Designing a minibinder against a Porphyromonas protein

The target is a Type I restriction enzyme R protein N-terminal domain-containing protein from Porphyromonas.

Target sequence: MTESRASERPMVYDPLRRKEVALTPEEGVRQGIVRHLIDKLGYPPELMGNEVALRVGKLSRRCDTLVIAPDRSPLMIIEYKAPSIRLSDAVLEQIYRYNSVLRVPVLVITNGREIYAYLVGYDGEETRLLSRLPSYPELLTLTRRDCP

Starting binder sequence: GFSDEQLREFLRRIPHDLLLEYESEEEFEENFEDFKAMVRSGSLDAARKLMLENFGEPGVEEFDAWLRRQ

This is the structural model for those sequences.
């Protein structure tokens, strides 16, 4: 049986960052969701990024996963938690609160066991909780990106 | 009114509390000068709009709470 000294801590390949990263519980959730998005929900990998910065005016936020439209406008942010962290109303409100400034149309919060997908309302519009994580074509329709 | 130090302290704290980063010190200083001019001239609606543009609704809430504490 062969053991690698470089892999004494668990690692996983991240196809979006194109490198090996430490396999923490939260990273496991990210990689599972990203694989599901690509393999089952039709998300193009070239329109996704992990740990990317999104600039808003004079400030920026690093996003856990960012999904963009073909015109490169931001469509969806995904925030991850380890499976052991329950997504209480307080936790969801906190994550929602600090992502609202980015004005991205869809916010997903997940610990791998629970998934909350919001079509976020801005400027007095009501936020909707979606019944499921959308496919990429559904995401384009929800955000009105399927009309040229 | 508000001292430069009070205004700077607020503007440095609120992005930290919202997990945001200024892209540079130059951008911070530009934001500070705009904010200072609005607050000192009594243009609080303009200051609120600046908070909304930079920090979203949480930024406006923090600004209003900060005003109440002063």
């Amino acid at each position: 049986m062969t053991e690698s000294r470089a892999s004494e801590r668990p690692m996983v390949y991240d196809p979006l960052r194109r490198k090996e990263v430490a396999l923490t519980p939260e990273e496991g959730v990210r990689q599972g969701i990203v694989r599901h998005l690509i393999d089952k929900l039709g998300y193009p990998p070239e329109l996704m990024g992990n740990e990317v910065a999104l600039r808003v005016g004079k400030l920026s936020r690093r996003c856990d996963t960012l999904v963009i439209a073909p015109d490169r406008s931001p469509l969806m942010i995904i925030e991850y938690k380890a499976p052991s962290i329950r997504l209480s109303d307080a936790v969801l409100e906190q994550i929602y609160r600090y992502n609202s400034v980015l004005r991205v149309p869809v916010l997903v919060i997940t610990n791998g066991r629970e998934i909350y997908a919001y079509l976020v309302g801005y400027d007095g519009e009501e936020t909707r909780l979606l019944s499921r994580l959308p496919s990429y074509p559904e995401l384009l329709t929800l955000t009105r990106r399927d009309c040229p | 009114g508000f001292s430069d130090e009070q205004l700077r302290e607020f503007l440095r704290r609120i992005p930290h509390d919202l997990l945001l980063e200024y892209e540079s010190e130059e951008e911070f200083e530009e934001n500070f000068e705009d904010f200072k001019a609005m607050v000192r001239s009594g243009s609080l609606d303009a200051a609120r709009k600046l908070m909304l543009e930079n920090f979203g609704e949480p930024g406006v809430e923090e600004f209003d709470a900060w005003l109440r504490r002063q």

Every structure and every effect on binding described here was computed, not measured.

The first candidate carried the binder mutations E27D and G56A, and was predicted to bind worse than the starting design. It shortened an acidic side chain in helix 2 and added a methyl group to a loop. Neither design settled convincingly on the target, so contacts could not explain the difference. The starting design remained the current lead.

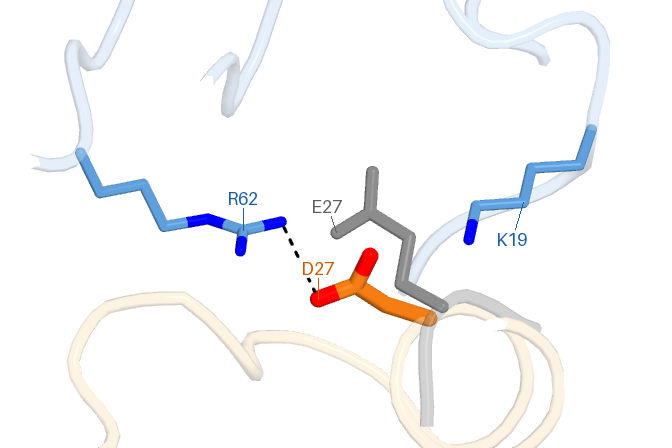
E27D near the target's Lys19 and Arg62, with the old binder laid onto the new pose, the old side chain in gray, the new one in orange and target residues in blue. These views use one predicted model apiece and draw its polar contacts as dashes; the text follows the consensus of the predictions, so the two can differ.

Pairing L19E with E27D had a positive predicted effect. A well-defined complex appeared, in which the binder's loop residue Glu19 formed a salt bridge with the target's Arg61 and lay against its Tyr98. Asp27 paired with the target's Arg55 and touched its Lys58. An acid at position 19 plausibly suited this basic stretch better than leucine, though neither mutation was tested alone. This became the current lead.

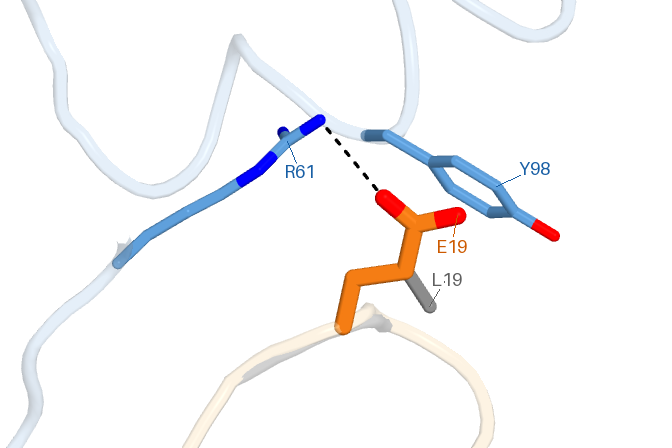
L19E with the target's Arg61 and Tyr98.

With E21K and F55W, the binder was predicted to bind worse, and its placement became uncertain. In the current lead, Glu21 made a backbone-to-backbone hydrogen bond with the target's Ser60, while Phe55 in helix 3 rested on the target's Leu59. A backbone bond needs no particular side chain, so the bulkier tryptophan was the likelier problem.

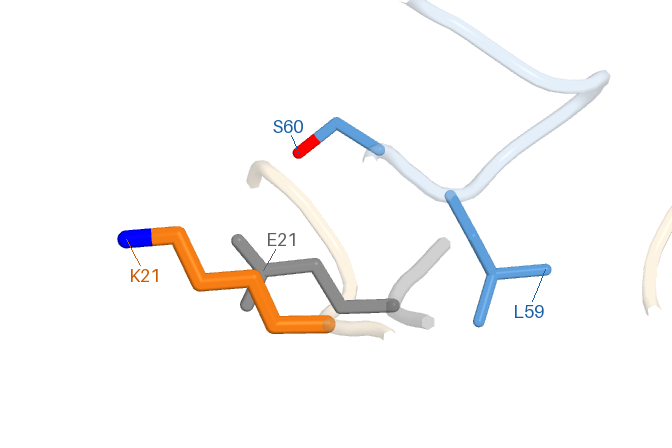
E21K beside the target's Leu59 and Ser60.

E30Q and P58F together had a negative predicted effect. Gln30 in helix 2 still touched the target's Lys58, Phe58 in helix 4 met the target's Arg97 as proline had, and the binder's Pro15 gained contact with the target's Leu59. These contacts did not account for the decline, although removing a negative charge beside a lysine may have contributed.

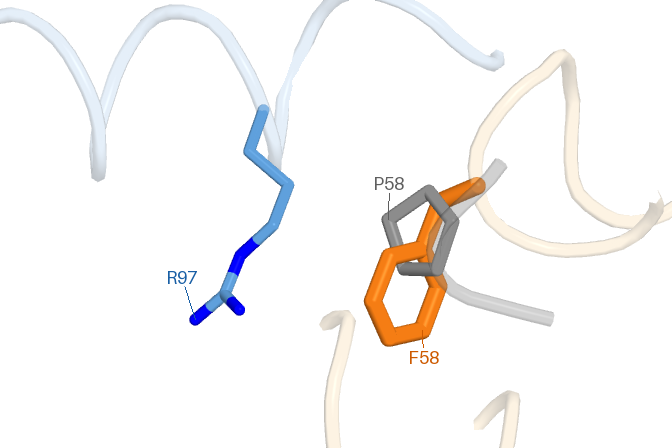
P58F next to the target's Arg97.

The candidate with D17L and F55N was predicted to bind worse. Asp17 in helix 1 had hydrogen bonded through its backbone to the target's Tyr98, and Phe55 had covered the target's Leu59, but the new binder had no reliable position. Small, polar asparagine is a poor substitute for an aromatic ring against leucine, which may explain part of the loss.

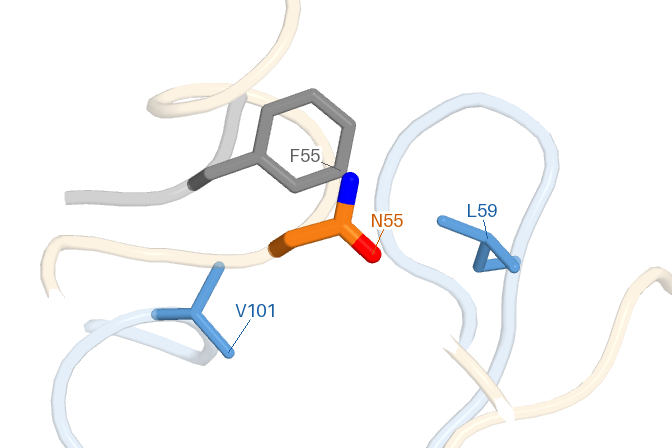
F55N with the target's Leu59 and Val101.

For L18F with Y22Q, the predicted effect was strongly negative. The binder's Leu18, in helix 1, had sat against the target's Tyr98, and its loop residue Tyr22 against the target's Leu59. Enlarging one and stripping the ring from the other left no dependable pose. Either change could have spoiled the nonpolar fit.

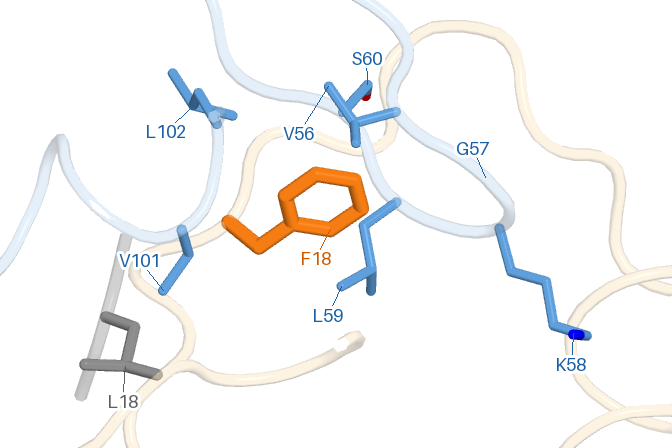
L18F laid onto the earlier design's pose, with target residues including Val56, Leu59, Val101 and Leu102.

E23Y combined with F55W was predicted to bind much worse. The binder's loop residue Glu23 had lain against the target's Arg55, hydrogen bonded to its Ser60 and paired backbones with its Lys58. Tyrosine put a large neutral ring in this polar spot, and the model could no longer place the binder with confidence. That had now happened in both candidates containing F55W, suggesting that tryptophan fitted poorly over the target's Leu59.

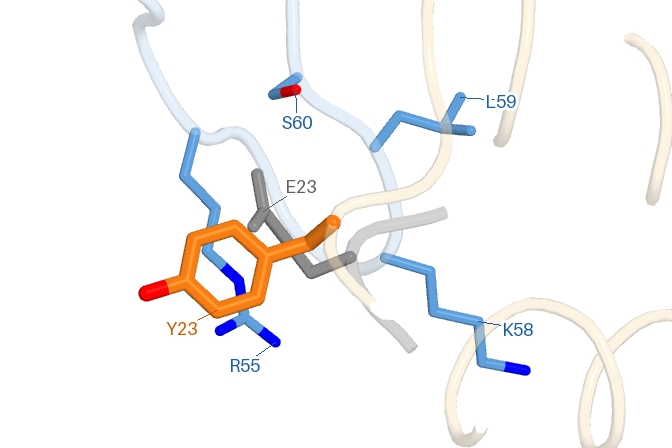
E23Y among the target's Arg55, Lys58, Leu59 and Ser60.

E21K returned alongside F35L, and the binder was predicted to bind better. Lys21 kept the backbone bond to the target's Ser60, while position 35 in helix 2 made no consistent target contact before or after. Nearby, the binder's Leu18 and Glu19 gained backbone hydrogen bonds to the target's Arg61, and Pro15 reached the target's Leu59. Glu19 left the target's Tyr98, and Leu20 left its Val101. The loop seemed to have settled differently, though which mutation moved it was unclear. Both were carried into the current lead.

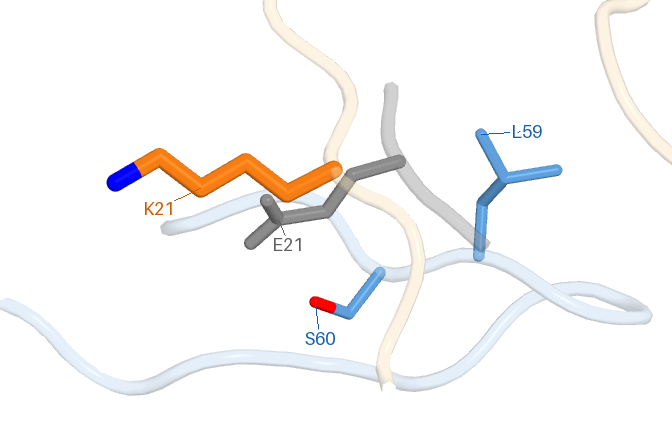
E21K with the target's Leu59 and Ser60.

The predicted effect of E53M and G56K was sharply negative. The binder's Glu53, in helix 3, had only grazed the target's Val56, Gly57 and Val101, and Gly56 in the following loop had just brushed that same Val101. Such light contacts hardly explained why the pose became uncertain. Perhaps the loop needed glycine's flexibility, or the shift toward positive charge was unwelcome near a basic surface.

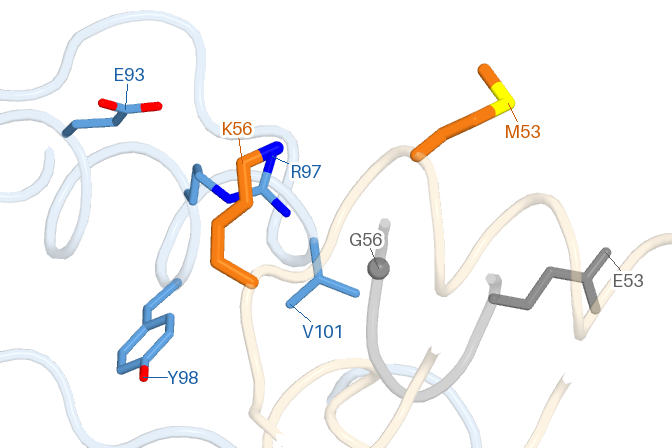
E53M and G56K laid onto the earlier design's pose, with the target's Glu93, Arg97, Tyr98 and Val101.

A candidate carrying P15A and D27A was predicted to bind much better. Ala15 in helix 1 only skimmed the target's Leu59, where proline had packed. Ala27 stayed against the target's Lys58 but gave up the salt bridge to its Arg55. The contacts did not explain so large a gain. Alanine favors helices more than proline or aspartate does, so the binder may have held its shape better. This became the current lead, in which Glu23 formed a salt bridge with the target's Arg55.

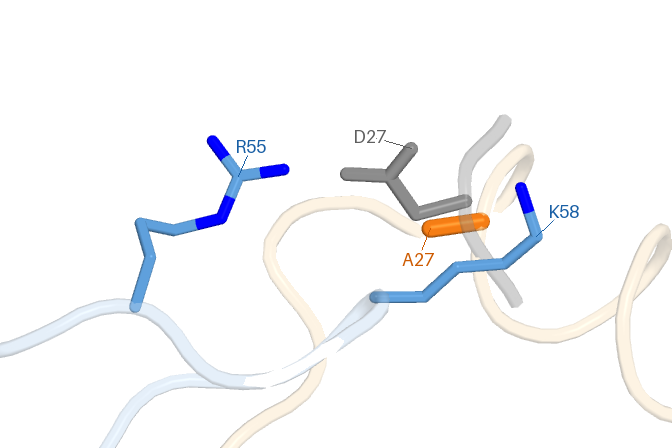
D27A near the target's Arg55 and Lys58.

Y22G with P58D had a large negative predicted effect. The binder's Tyr22 had lain across the target's Lys58 and Leu59, and Pro58 against the target's Arg97. Although aspartate could in principle pair with that arginine, no convincing complex formed. Glycine removed the whole aromatic side chain and probably loosened the binding loop.

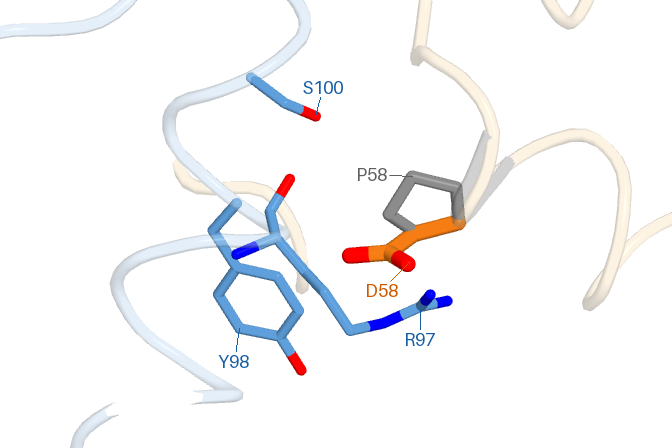
P58D laid onto the earlier design's pose, near the target's Arg97, Tyr98 and Ser100.

N31E and N54H gave a binder predicted to bind worse. Glu31 in helix 2 touched the target's Lys58 as asparagine had, without forming a salt bridge. In helix 3, Asn54 had hydrogen bonded to the backbone of that lysine and packed against the target's Leu59. His54 touched the target's Gly57 and Leu59 but lacked the hydrogen bond, a plausible cost of replacing the small amide with a ring.

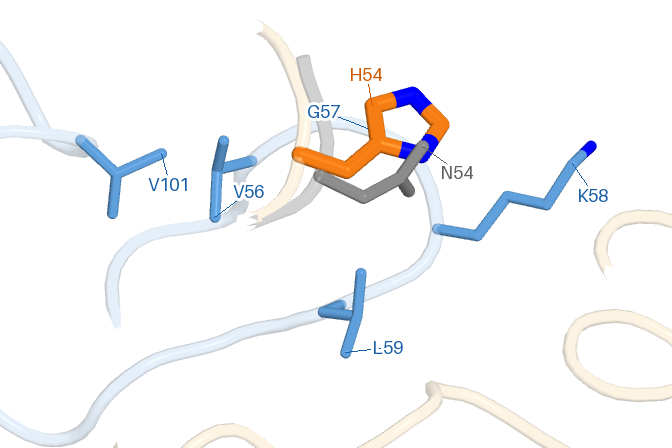
N54H beside the target's Val56, Gly57, Lys58, Leu59 and Val101.

With L18Y and N54D, the candidate was predicted to bind far worse. Tyr18 kept leucine's contacts with the target's Arg61 and Tyr98, and Asp54 kept asparagine's with the target's Lys58 and Leu59. Elsewhere, the binder's Glu23 lost its hydrogen bond to the target's Ser60, and Ala27 came away from the target's Lys58. A larger ring, or a charge next to a leucine, may have shifted the fit even while local contacts survived.

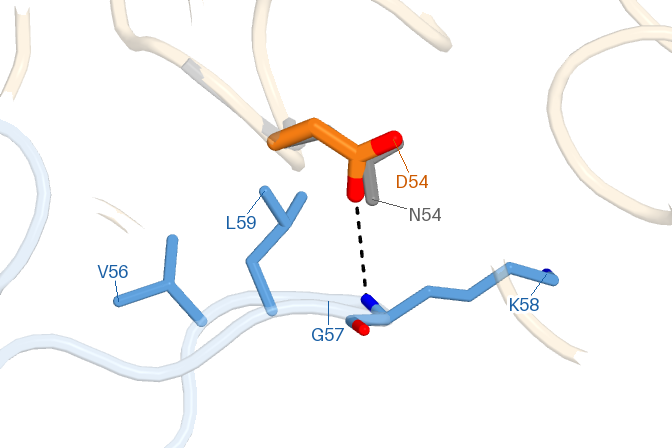
N54D with the target's Val56, Gly57, Lys58 and Leu59.

Combining Y22Q with E53L had a strongly negative predicted effect. Glutamine replaced the ring that had covered the target's Lys58 and Leu59, and leucine replaced a glutamate at the fringe of the interface. The binder no longer had a well-defined position. Every candidate lacking Tyr22 had ended this way, as had both lacking Glu53, so the blame could not be divided.

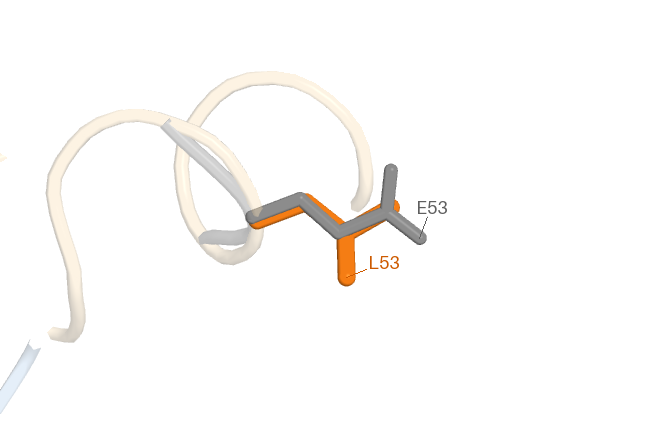
E53L laid onto the earlier design's pose, with no target residue close enough to be drawn.

The E25R and N31D candidate was predicted to bind much worse. Position 25 in helix 2 had no lasting target contact with either side chain. Asp31 gained a salt bridge to the target's Lys58, and Glu23 also came against that lysine. However, Glu23 lost its hydrogen bond to the target's Ser60, and Asn54 lost its bond to the lysine's backbone. The new charge pair may have come at the expense of better-placed hydrogen bonds.

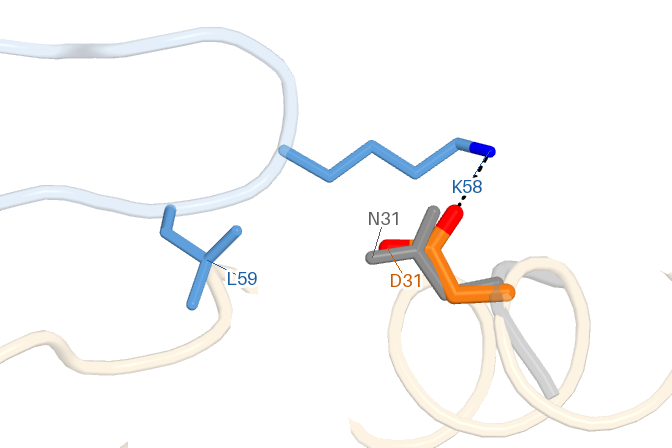
N31D next to the target's Lys58 and Leu59.

K21F with E23Q left predicted binding essentially unchanged. Phe21 kept the backbone bond to the target's Ser60 and added packing against its Ser60 and Arg61. Gln23 traded the salt bridge with the target's Arg55 for a hydrogen bond and lost the bond to Ser60. It kept its backbone pairing with the target's Lys58 and bonded to the backbone of the target's Gly57 and Leu59. Gains and losses may have cancelled, and the current lead stayed.

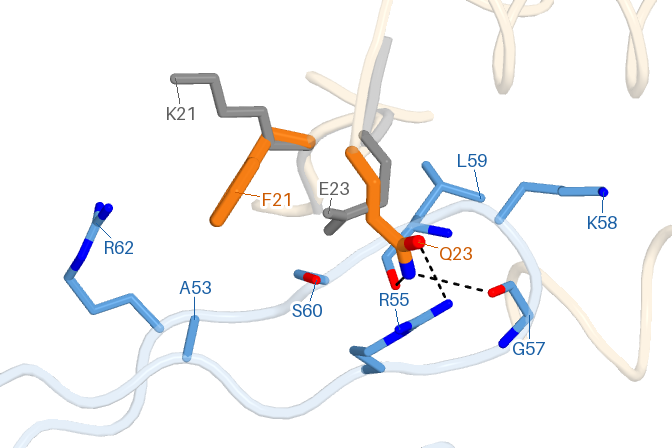
E23Q and K21F with target residues including Arg55, Gly57, Lys58, Leu59 and Ser60.

For L18I and N31S, the predicted effect was large and negative. Ile18 retained the contacts with the target's Arg61 and Tyr98, and the binder's Pro58 also reached that tyrosine. The shorter Ser31 scarcely met the target's Lys58, where asparagine had packed. That small loss seemed insufficient as an explanation, though isoleucine's branching near the backbone may also have suited helix 1 less well.

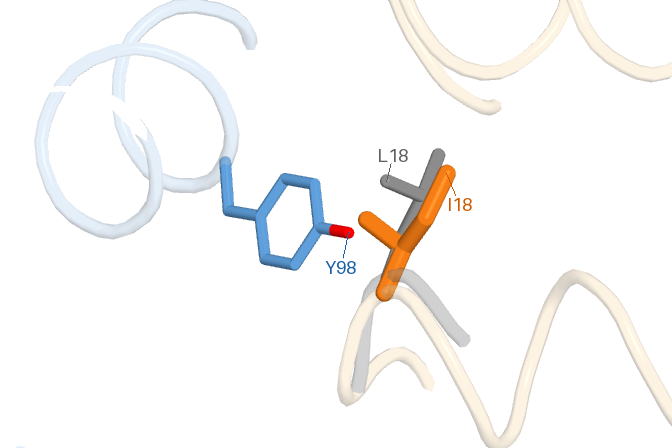
L18I against the target's Tyr98.

A15E together with L18Q was predicted to bind far worse. Glu15 lost alanine's faint contact with the target's Leu59. Gln18 still met the target's Arg61 and Tyr98, and Pro58 again reached the tyrosine. Meanwhile, the binder's Glu30 and Asn31 both left the target's Lys58, and Glu23 lost its bond to the target's Ser60. Making these helix 1 positions polar may have disturbed how the rest of the binder sat.

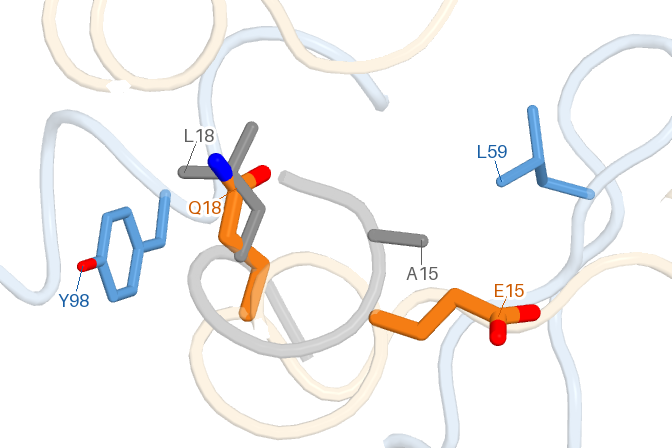
L18Q and A15E with the target's Leu59 and Tyr98.

A15L and E30D had a strongly negative predicted effect. Ala15 had sat just within reach of the target's Leu59, while Glu30 had packed against the target's Lys58 and formed a salt bridge with it. The new binder could not be placed reliably. Leucine may have been too large, or aspartate too short to do glutamate's job despite sharing its charge.

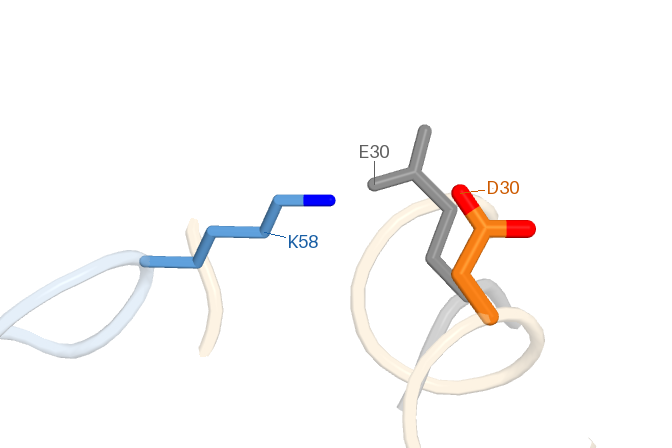
E30D beside the target's Lys58.

The best design overall was the lead produced by P15A and D27A. Relative to the start, it carried P15A, L19E, E21K, E27A and F35L. It had a confidently modelled interface and was predicted to bind far better than the starting design.

Final binder sequence: GFSDEQLREFLRRIAHDLELKYESEEAFEENFEDLKAMVRSGSLDAARKLMLENFGEPGVEEFDAWLRRQ

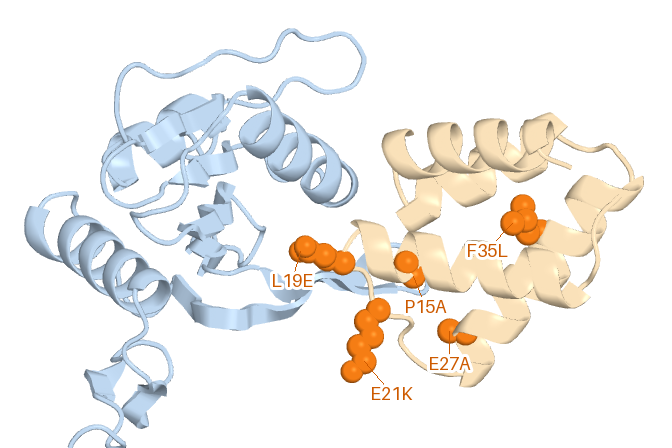
The whole final complex, with the target in pale blue, the binder in pale orange and the side chains that differ from the start as orange spheres.

The predictions favor a binder that runs along the target's basic stretch from Arg55 to Arg61, hydrogen bonding to it through the backbone of binder residues 18, 19, 21 and 23. They favor acids that reach the target's positive charges: Glu19 at Arg61, Glu23 at Arg55, Glu30 at Lys58 and, farther off, Glu61 at Arg97. Position 21 appears tolerant, consistent with its backbone role, and glutamine at 23 was acceptable alongside Phe21.

The modelled interface also relies on nonpolar packing, with the binder's Leu20, Tyr22 and Phe55 around the target's Leu59, Leu18 against the target's Tyr98, and Pro58 against its Arg97. Near the target's Lys58, the predictions favor neutral asparagines at binder positions 31 and 54, and they favor the pair of small alanines at 15 and 27.

Because mutations came in pairs, the warnings about individual positions remain inferences. The predictions argue against replacing the binder's Leu18, Tyr22 or Phe55, and against disturbing Glu30, Glu53 or Gly56. They also discourage adding acids merely because a lysine is close: the candidate that gained a salt bridge at position 31 was predicted to bind much worse, while the one that gave one up at position 27 was predicted to bind much better.